# Nanobody substitutions against an Imm33-like domain-containing protein

Target, an Imm33-like domain-containing protein: MNERQRLICERYDLAPQAPEPMIALATGSLAQSPIYGTRVELPENGTISWFIHCGEHSTAVDFYQPLCTEHLLELLPEVIDYLYLPSGTRFIIDRDGHEDVWQDPE

Starting nanobody (VHH): QVQLVESGGGLVQAGGSLRLSCVVSGSYSSYSSFGWYRQAPGKQRELVAAIEGNDGKYYVDSVKGRFTISKDNAKKTVYLQMNSLKPEDTADYFCNLEQVIGGLQSVWGQGTQVTVSS

In silico complex, binder last:
């Protein structure tokens, strides 16, 4: 966990939770804005909690791809600072500094 | 219904090599990722290597340069070539399949034991 990741969790008064080494990313959406992240509770035998897309969400069966989390540094560096936000978190960010972070009421 | 069966584990001396295989039965998405995880006694399961649907690869730092993940789509088989084995590589090794089709679908094999003697 780096300093920026710690500060984001501190800003929203949330206990940090390390990301899994795998994520779900809509790689076809990367040119769009804003950037949306949702962290669900990891199921008992699950390996992916983060779902990230840009712009319009789609229910297409191939919208998300499972990818290695470390590849986000190259593919979508804007989300790196948010990855330690715990399960139940949603965020909306853009490339101009806009930031919305909140917890699902569940 | 997808099933994964690992093989290729065993006892090997430090510095030796093993090749793990994971045979996949059933249908899966071309966007699926495969991973090899390991779990040593008293430790949490850790991702060792992964191969993405686009052939992007990941290795945990402790195995970089020594382990190679690969897949053969015609044989529906995922491999982990393990070279220059060390005693700290001793663990139960599990094959994993991830796909996201309307939700997460995660499948695990039963594991194959690797023991590296000094």
């Amino acid at each position: 966990m780096n300093e920026r990741q710690r500060l984001i969790c501190e800003r929203y008064d949330l206990a940090p939770q390390a990301p899994e080494p795998m994520i779900a990313l809509a790689t076809g959406s990367l040119a769009q804005s804003p950037i949306y992240g949702t962290r669900v509770e990891l199921p008992e035998n699950g390996t992916i909690s983060w779902f990230i897309h840009c712009g319009e969400h789609s229910t297409a069966v191939d919208f998300y791809q499972p990818l290695c989390t470390e590849h986000l540094l190259e593919l979508l560096p804007e989300v790196i600072d948010y990855l330690y936000l715990p399960s139940g978190t949603r965020f909306i960010i853009d490339r101009d500094g806009h930031e919305d972070v909140w917890q699902d009421p569940e | 219904q997808v099933q994964l069966v690992e093989s290729g584990g065993g006892l090997v001396q430090a510095g030796g090599s093993l090749r793990l295989s994971c045979v996949v039965s059933g249908s899966y998405s071309s966007y699926s990722s495969f991973g090899w995880y390991r779990q040593a006694p008293g430790k949490q399961r850790e991702l060792v290597a992964a191969i993405e649907g686009n052939d992007g690869k990941y290795y945990v730092d402790s195995v970089k340069g020594r382990f190679t993940i690969s897949k053969d789509n015609a044989k529906k088989t995922v491999y982990l070539q393990m070279n220059s084995l060390k005693p700290e590589d001793t663990a139960d090794y599990f094959c994993n399949l991830e796909q996201v089709i309307g939700g997460l679908q995660s499948v695990w094999g039963q594991g194959t034991q690797v023991t590296v003697s000094s």

The site on the target centred on strand residues M22, A24, F51 and Q65 through C68. Around them lay loop residues P21, N45 through I48, V61, D62 and Y64, and helical residues E70, H71 and E74. The starting nanobody placed CDR1 against the target's D62, Q65 and P66, CDR2 against L67, C68, E70 and H71, and CDR3 against T47, I48, V61, Y64 and P66. Its framework reached the target's P21, M22, N45 and T47.

All structures and binding effects described here were computed, and none was measured. Positions are numbered sequentially along each chain, not by an antibody scheme. Substitutions were always in the nanobody, and each design was built on and compared with the best so far, called the current lead.

## Design 1: G to R at position 56, E to V at position 98, G to R at position 103

In the starting nanobody, G56 in CDR2 only grazed the target's H71. In CDR3, E98 hydrogen-bonded to the target's T47 and lay against T47, I48 and P66, while G103 had no stable contact. Note on these substitutions: predicted binding went up, and this design became the current lead.

R56 lay against the target's H71, hydrogen-bonded to it and formed a salt bridge with E74. V98 kept contact with the target's I48 and P66, while R103 found no steady partner. New hydrogen bonds joined nanobody S33 to the target's P66 backbone, G102 to V61 through their backbones, and S106 to T47. Nanobody Y37, L47 and I101 lost packing contacts. Charge pairing at 56 and a nonpolar side chain at 98 were both plausible benefits, but neither was isolated.

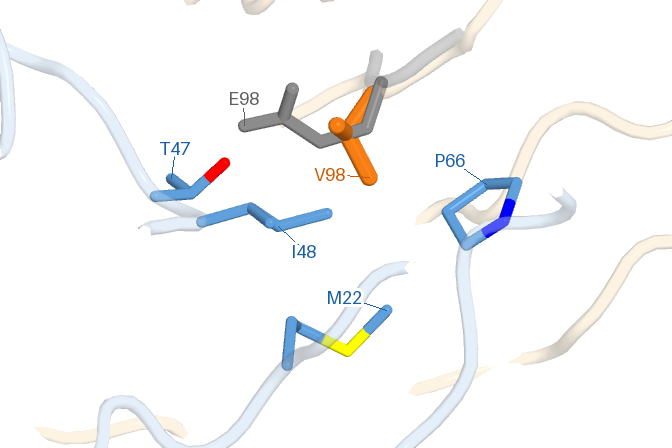
E to V at position 98 near the target's M22, T47, I48 and P66, with the old side chain gray, the new one orange and target residues blue. Each close-up shows one of several predicted models, with close polar atoms joined by dashes; the description keeps to bonds found in a majority of the models.

## Design 2: E to A at position 52

E52 in CDR2 rested on the target's L67 and C68 and hydrogen-bonded to H71 and the C68 backbone. Under this substitution, predicted binding to the target was far worse, so design 1 remained the lead.

A52 only brushed the target's P66 and L67. Nanobody V98 also lost the target's I48, and S106 its bond to T47. A methyl group cannot replace a carboxylate's hydrogen bonds, which probably anchored CDR2.

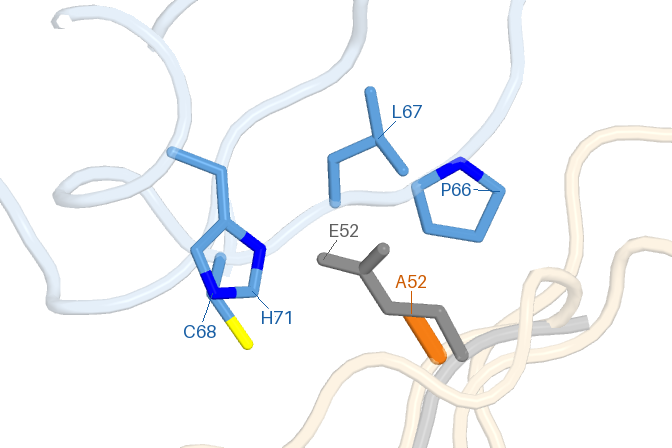
E to A at position 52, with the target's P66, L67, C68 and H71.

## Design 3: E to V at position 52

The same glutamate, with its bonds to the target's C68 and H71, was replaced by a branched nonpolar residue. The valine variant showed much poorer predicted binding and was dropped.

V52 touched the target's L67 but made no hydrogen bonds, and nanobody S33 and S106 lost theirs too. Taken with alanine, this suggested that the position needed glutamate's reach and polar tip, for which nonpolar contact did not compensate.

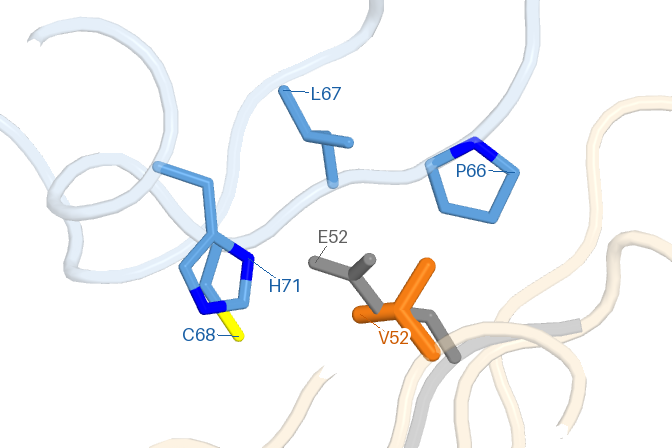
E to V at position 52, with the target's P66, L67, C68 and H71.

## Design 4: V to F at position 100

V100 in CDR3 sat against the target's Y64. Note on the phenylalanine substitution: predicted binding stayed about level, and the lead did not change.

F100 reached the target's V61 as well as Y64, and nanobody L104 gained the target's F51. However, nanobody V98 lost the target's I48 and S106 lost its bond to T47. The gains and losses may have cancelled.

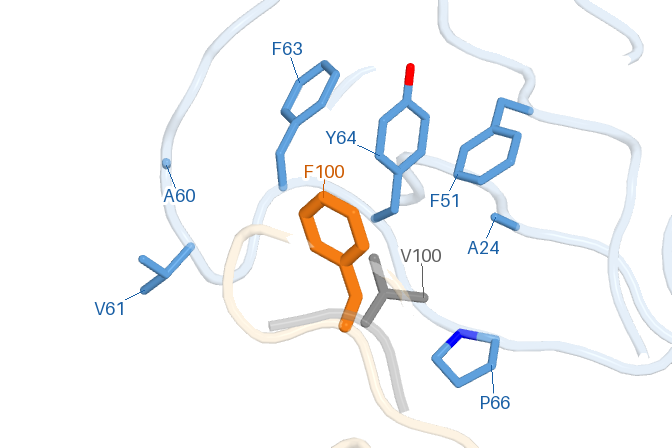
V to F at position 100, with target residues including A24, F51, V61, Y64 and P66.

## Design 5: I to L at position 101

In the current lead, I101 in CDR3 made only glancing contact with the target's V61. Under the leucine substitution, modelled binding was essentially unaffected, and isoleucine was kept.

L101 was just as loosely placed against that valine. With so little contact, the side chain's branching probably mattered little.

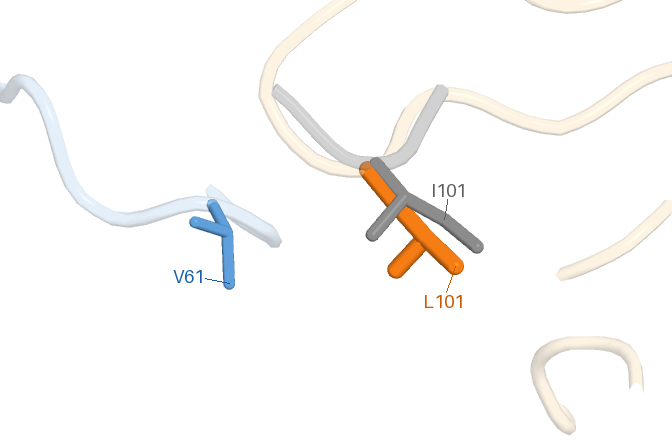
I to L at position 101, with the target's V61.

## Design 6: S to L at position 33, R to K at position 56, L to F at position 104

S33 in CDR1 touched the target's P66 and hydrogen-bonded to its backbone. R56 engaged the target's H71 and E74, and L104 in CDR3 lay on I48. This variant showed roughly unchanged predicted binding and was not carried forward.

L33 traded the hydrogen bond for wider contact with the target's M22, P66 and L67. K56 kept the salt bridge and the contact with the target's H71, though not the hydrogen bond, and F104 stayed on I48. Nanobody Y37 gained the target's M22, while V98 lost I48. The substitutions may each have been tolerated, or may have offset one another.

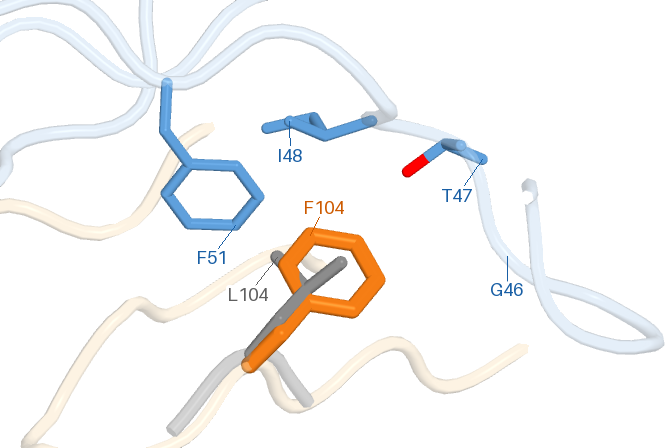
L to F at position 104, with the target's G46, T47, I48 and F51.

## Design 7: R to G at position 56, Y to N at position 58, G to S at position 102

R56 held the target's H71 and E74, its CDR2 neighbour Y58 covered C68 and E70, and G102 in CDR3 made a backbone hydrogen bond with V61. Note on this combination: predicted binding went down sharply, leaving design 1 as the lead.

G56 had no salt bridge and scarcely reached the target's H71. N58 kept the tyrosine's partners and added a hydrogen bond to the target's E70. S102 had no lasting contact, and nanobody S106 lost its bond to the target's T47. The missing arginine and backbone bond were likely costs, though their shares could not be separated.

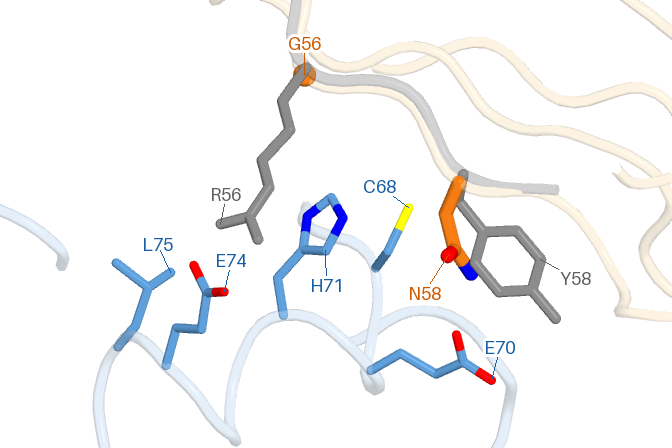
Y to N at position 58 and R to G at position 56, with the target's C68, E70, H71 and E74.

## Design 8: V to I at position 100

The current lead still had V100 resting on the target's Y64. Under the isoleucine substitution, predicted binding to the target was better, and this design became the current lead.

I100 kept the target's Y64 and extended to A24 and P66. Its extra carbon apparently filled a nonpolar recess that valine left partly empty, without the losses elsewhere that accompanied phenylalanine.

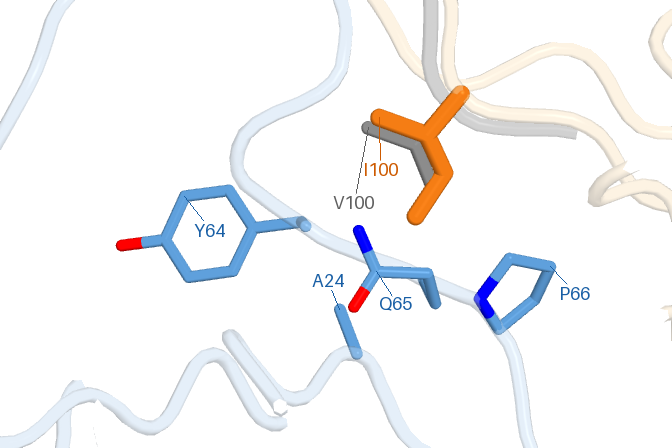
V to I at position 100, with the target's A24, Y64, Q65 and P66.

## Design 9: I to H at position 100

I100 now spanned the target's A24, Y64 and P66. The histidine variant showed poorer predicted binding, so isoleucine stayed.

H100 retained the target's Y64 and hydrogen-bonded to the V61 backbone, but gave up A24 and P66. Nanobody S33 no longer packed against the target's P66, and S106 lost its bond to T47. A polar ring seemed to suit this recess less well than an aliphatic chain, even with a new hydrogen bond.

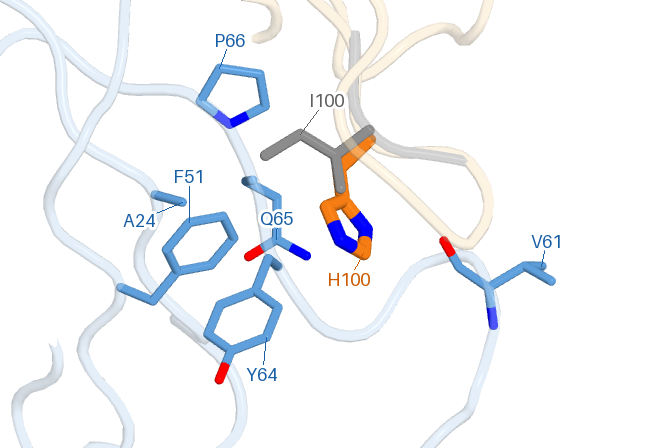
I to H at position 100, with target residues including A24, V61, Y64 and P66.

## Design 10: Y to H at position 31

Y31 in CDR1 leaned on the target's Q65. Note on the histidine substitution: computed binding stayed about where it was, and tyrosine was retained.

H31 left the target's Q65 and only skimmed P66. The tyrosine's contact therefore appeared to contribute little.

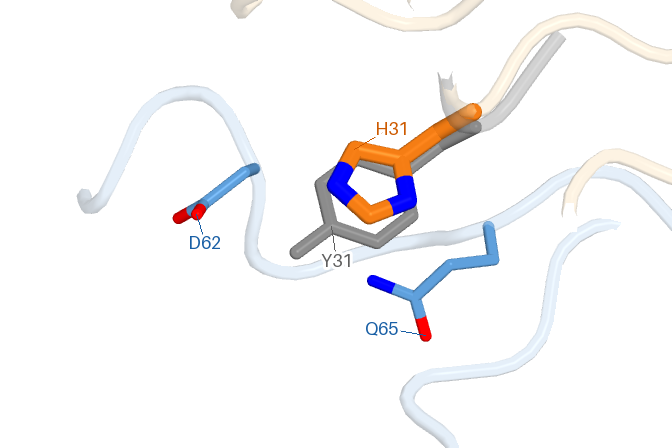
Y to H at position 31, with the target's D62 and Q65.

## Design 11: N to F at position 96

N96, at the base of CDR3, hardly reached the target's T47. Under the phenylalanine substitution, predicted binding was worse, and design 8 remained the lead.

F96 and nanobody V98 both gained contact with the target's M22. The contacts did not explain the decline.

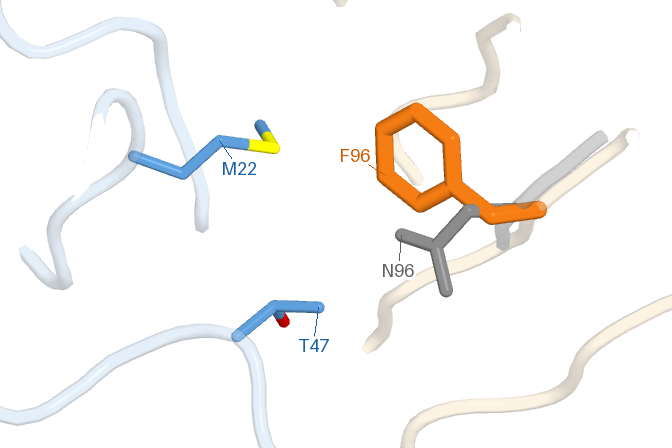
N to F at position 96, with the target's M22 and T47.

## Design 12: I to A at position 100, I to T at position 101, S to T at position 106

Within CDR3, I100 contacted the target's A24, Y64 and P66, I101 grazed V61, and S106 hydrogen-bonded to T47. This variant showed much poorer predicted binding and was set aside.

A100 made only faint contact with the target's V61, D62, Y64 and P66, and T101 remained marginal at V61. T106 hovered near the target's N45, G46 and T47 without the hydrogen bond. Emptying the recess at 100 was a likely cost, given the single substitutions there, but the threonines may also have contributed.

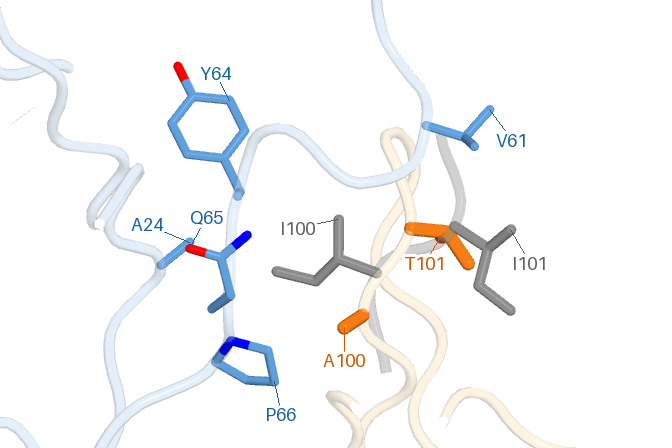
I to A at position 100 and I to T at position 101, with the target's A24, V61, Y64 and P66.

## Design 13: V to H at position 98

V98 sat against the target's I48 and P66. Note on this substitution: predicted binding fell steeply, and valine was kept.

H98 preserved those contacts, added the target's M22 and hydrogen-bonded to T47, so lost contacts were not the explanation. One possibility was that a bulky polar ring was costly to bury among mostly nonpolar neighbours.

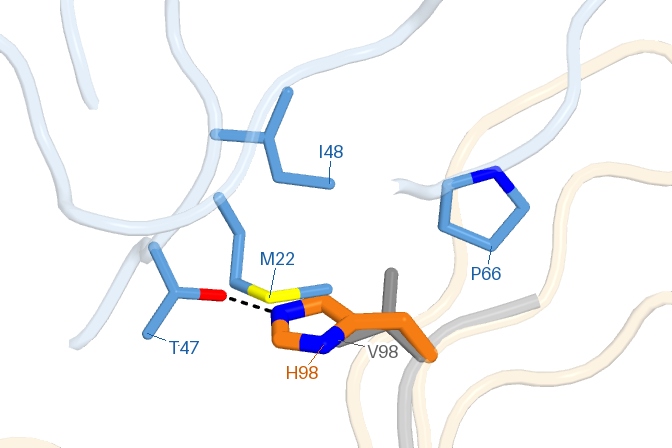
V to H at position 98, with the target's M22, T47, I48 and P66.

## Design 14: Y to T at position 31, A to N at position 50, L to F at position 104

Y31 touched the target's Q65, A50 in CDR2 just reached C68, and L104 lay against I48 and F51. Under these substitutions, predicted binding was far worse, and the lead stayed as it was.

T31 kept the target's Q65, N50 pressed against M22 and C68, and F104 contacted G46 and I48 but not F51. Nanobody E52 lost its packing against the target's C68, and S33 and S106 lost their hydrogen bonds. Because a different substitution at 31 and another design containing F104 had been neutral, crowding by N50 was a reasonable suspect, though it was not tested alone.

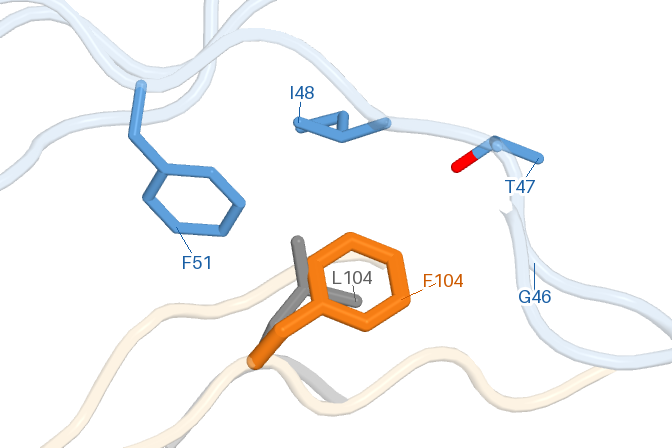
L to F at position 104, with the target's G46, T47, I48 and F51.

## Design 15: S to D at position 106

S106 hydrogen-bonded to the target's T47. The aspartate variant showed better predicted binding and became the current lead.

D106 hydrogen-bonded to both the side chain and backbone of the target's T47 and nestled against G46 and T47. In the nanobody framework, Y37 regained the target's T47 and L47 regained M22. The carboxylate probably held this loop more securely than serine's hydroxyl, whose bond had often disappeared in earlier designs.

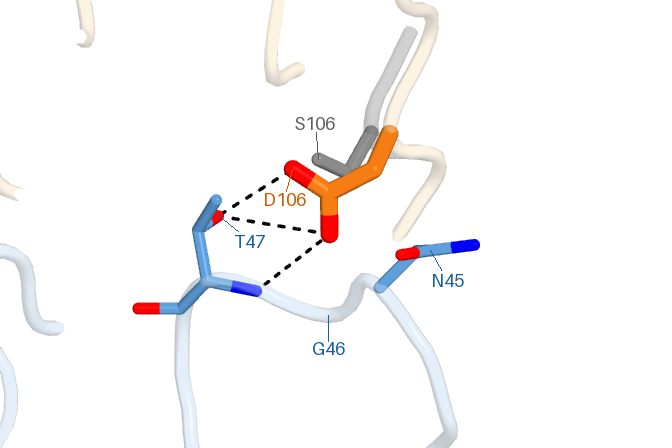
S to D at position 106, with the target's N45, G46 and T47.

## Design 16: V to P at position 98

In the new lead, V98 still contacted the target's I48 and P66. Note on the proline substitution: predicted binding went down greatly, and valine was retained.

P98 had the same partners, and nanobody I100 gained the target's I48, F51 and Q65. However, nanobody G102 lost its backbone bond to the target's V61, and L104 came away from I48 and F51. Proline restricts the backbone and lacks an amide hydrogen, so it probably reshaped CDR3.

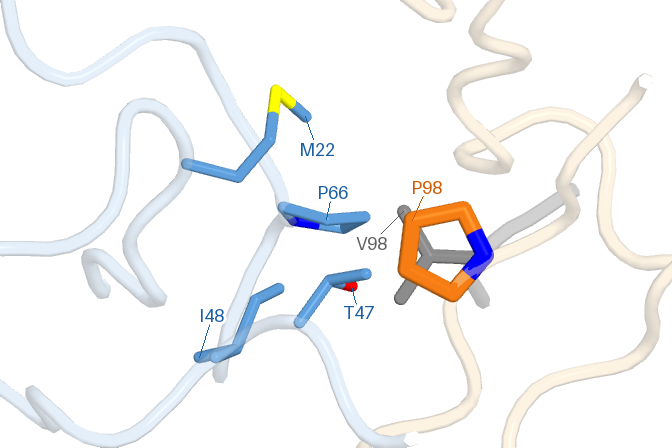
V to P at position 98, with the target's M22, T47, I48 and P66.

## The final nanobody

Design 15 was the best overall, with a confidently modelled interface and far better predicted binding than the start. It carried G to R at position 56, E to V at position 98, V to I at position 100, G to R at position 103 and S to D at position 106.

Final sequence: QVQLVESGGGLVQAGGSLRLSCVVSGSYSSYSSFGWYRQAPGKQRELVAAIEGNDRKYYVDSVKGRFTISKDNAKKTVYLQMNSLKPEDTADYFCNLVQIIGRLQDVWGQGTQVTVSS

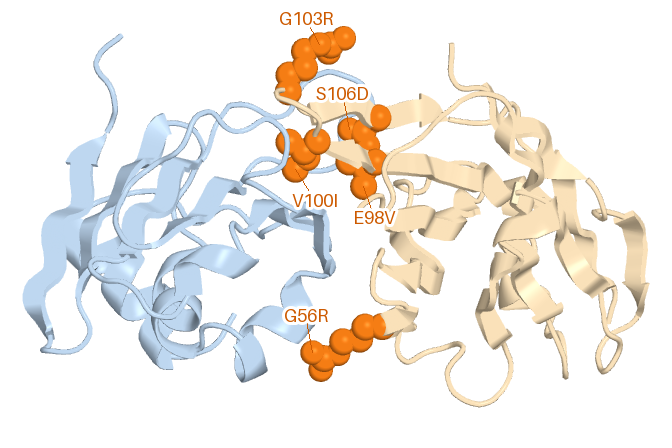
The final complex, with the target pale blue, the nanobody pale orange and side chains that differ from the start shown as orange spheres.

## What the target wants from a binder

The predictions favored polar anchors on either side of a nonpolar patch. In the nanobody's CDR2, they favored glutamate at 52 for the target's H71 and C68 backbone. A positive side chain at 56 paired with the target's E74, although it was never tested alone. In CDR3, aspartate at 106 was preferred to serine for holding the target's T47.

Between these anchors, the predictions favored medium-sized aliphatic residues: valine at 98 against the target's I48 and P66, and isoleucine at 100 against A24, Y64 and P66. The best design also retained nanobody G102 for its backbone bond and L104 against the target's I48 and F51. Nanobody positions 31 and 101 tolerated the single substitutions tried.

The predictions argued against alanine or valine at 52, phenylalanine at 96, histidine or proline at 98, and histidine at 100. Extra contacts alone did not ensure better predicted binding; what appeared to matter was matching the local chemistry while leaving neighbouring interactions intact.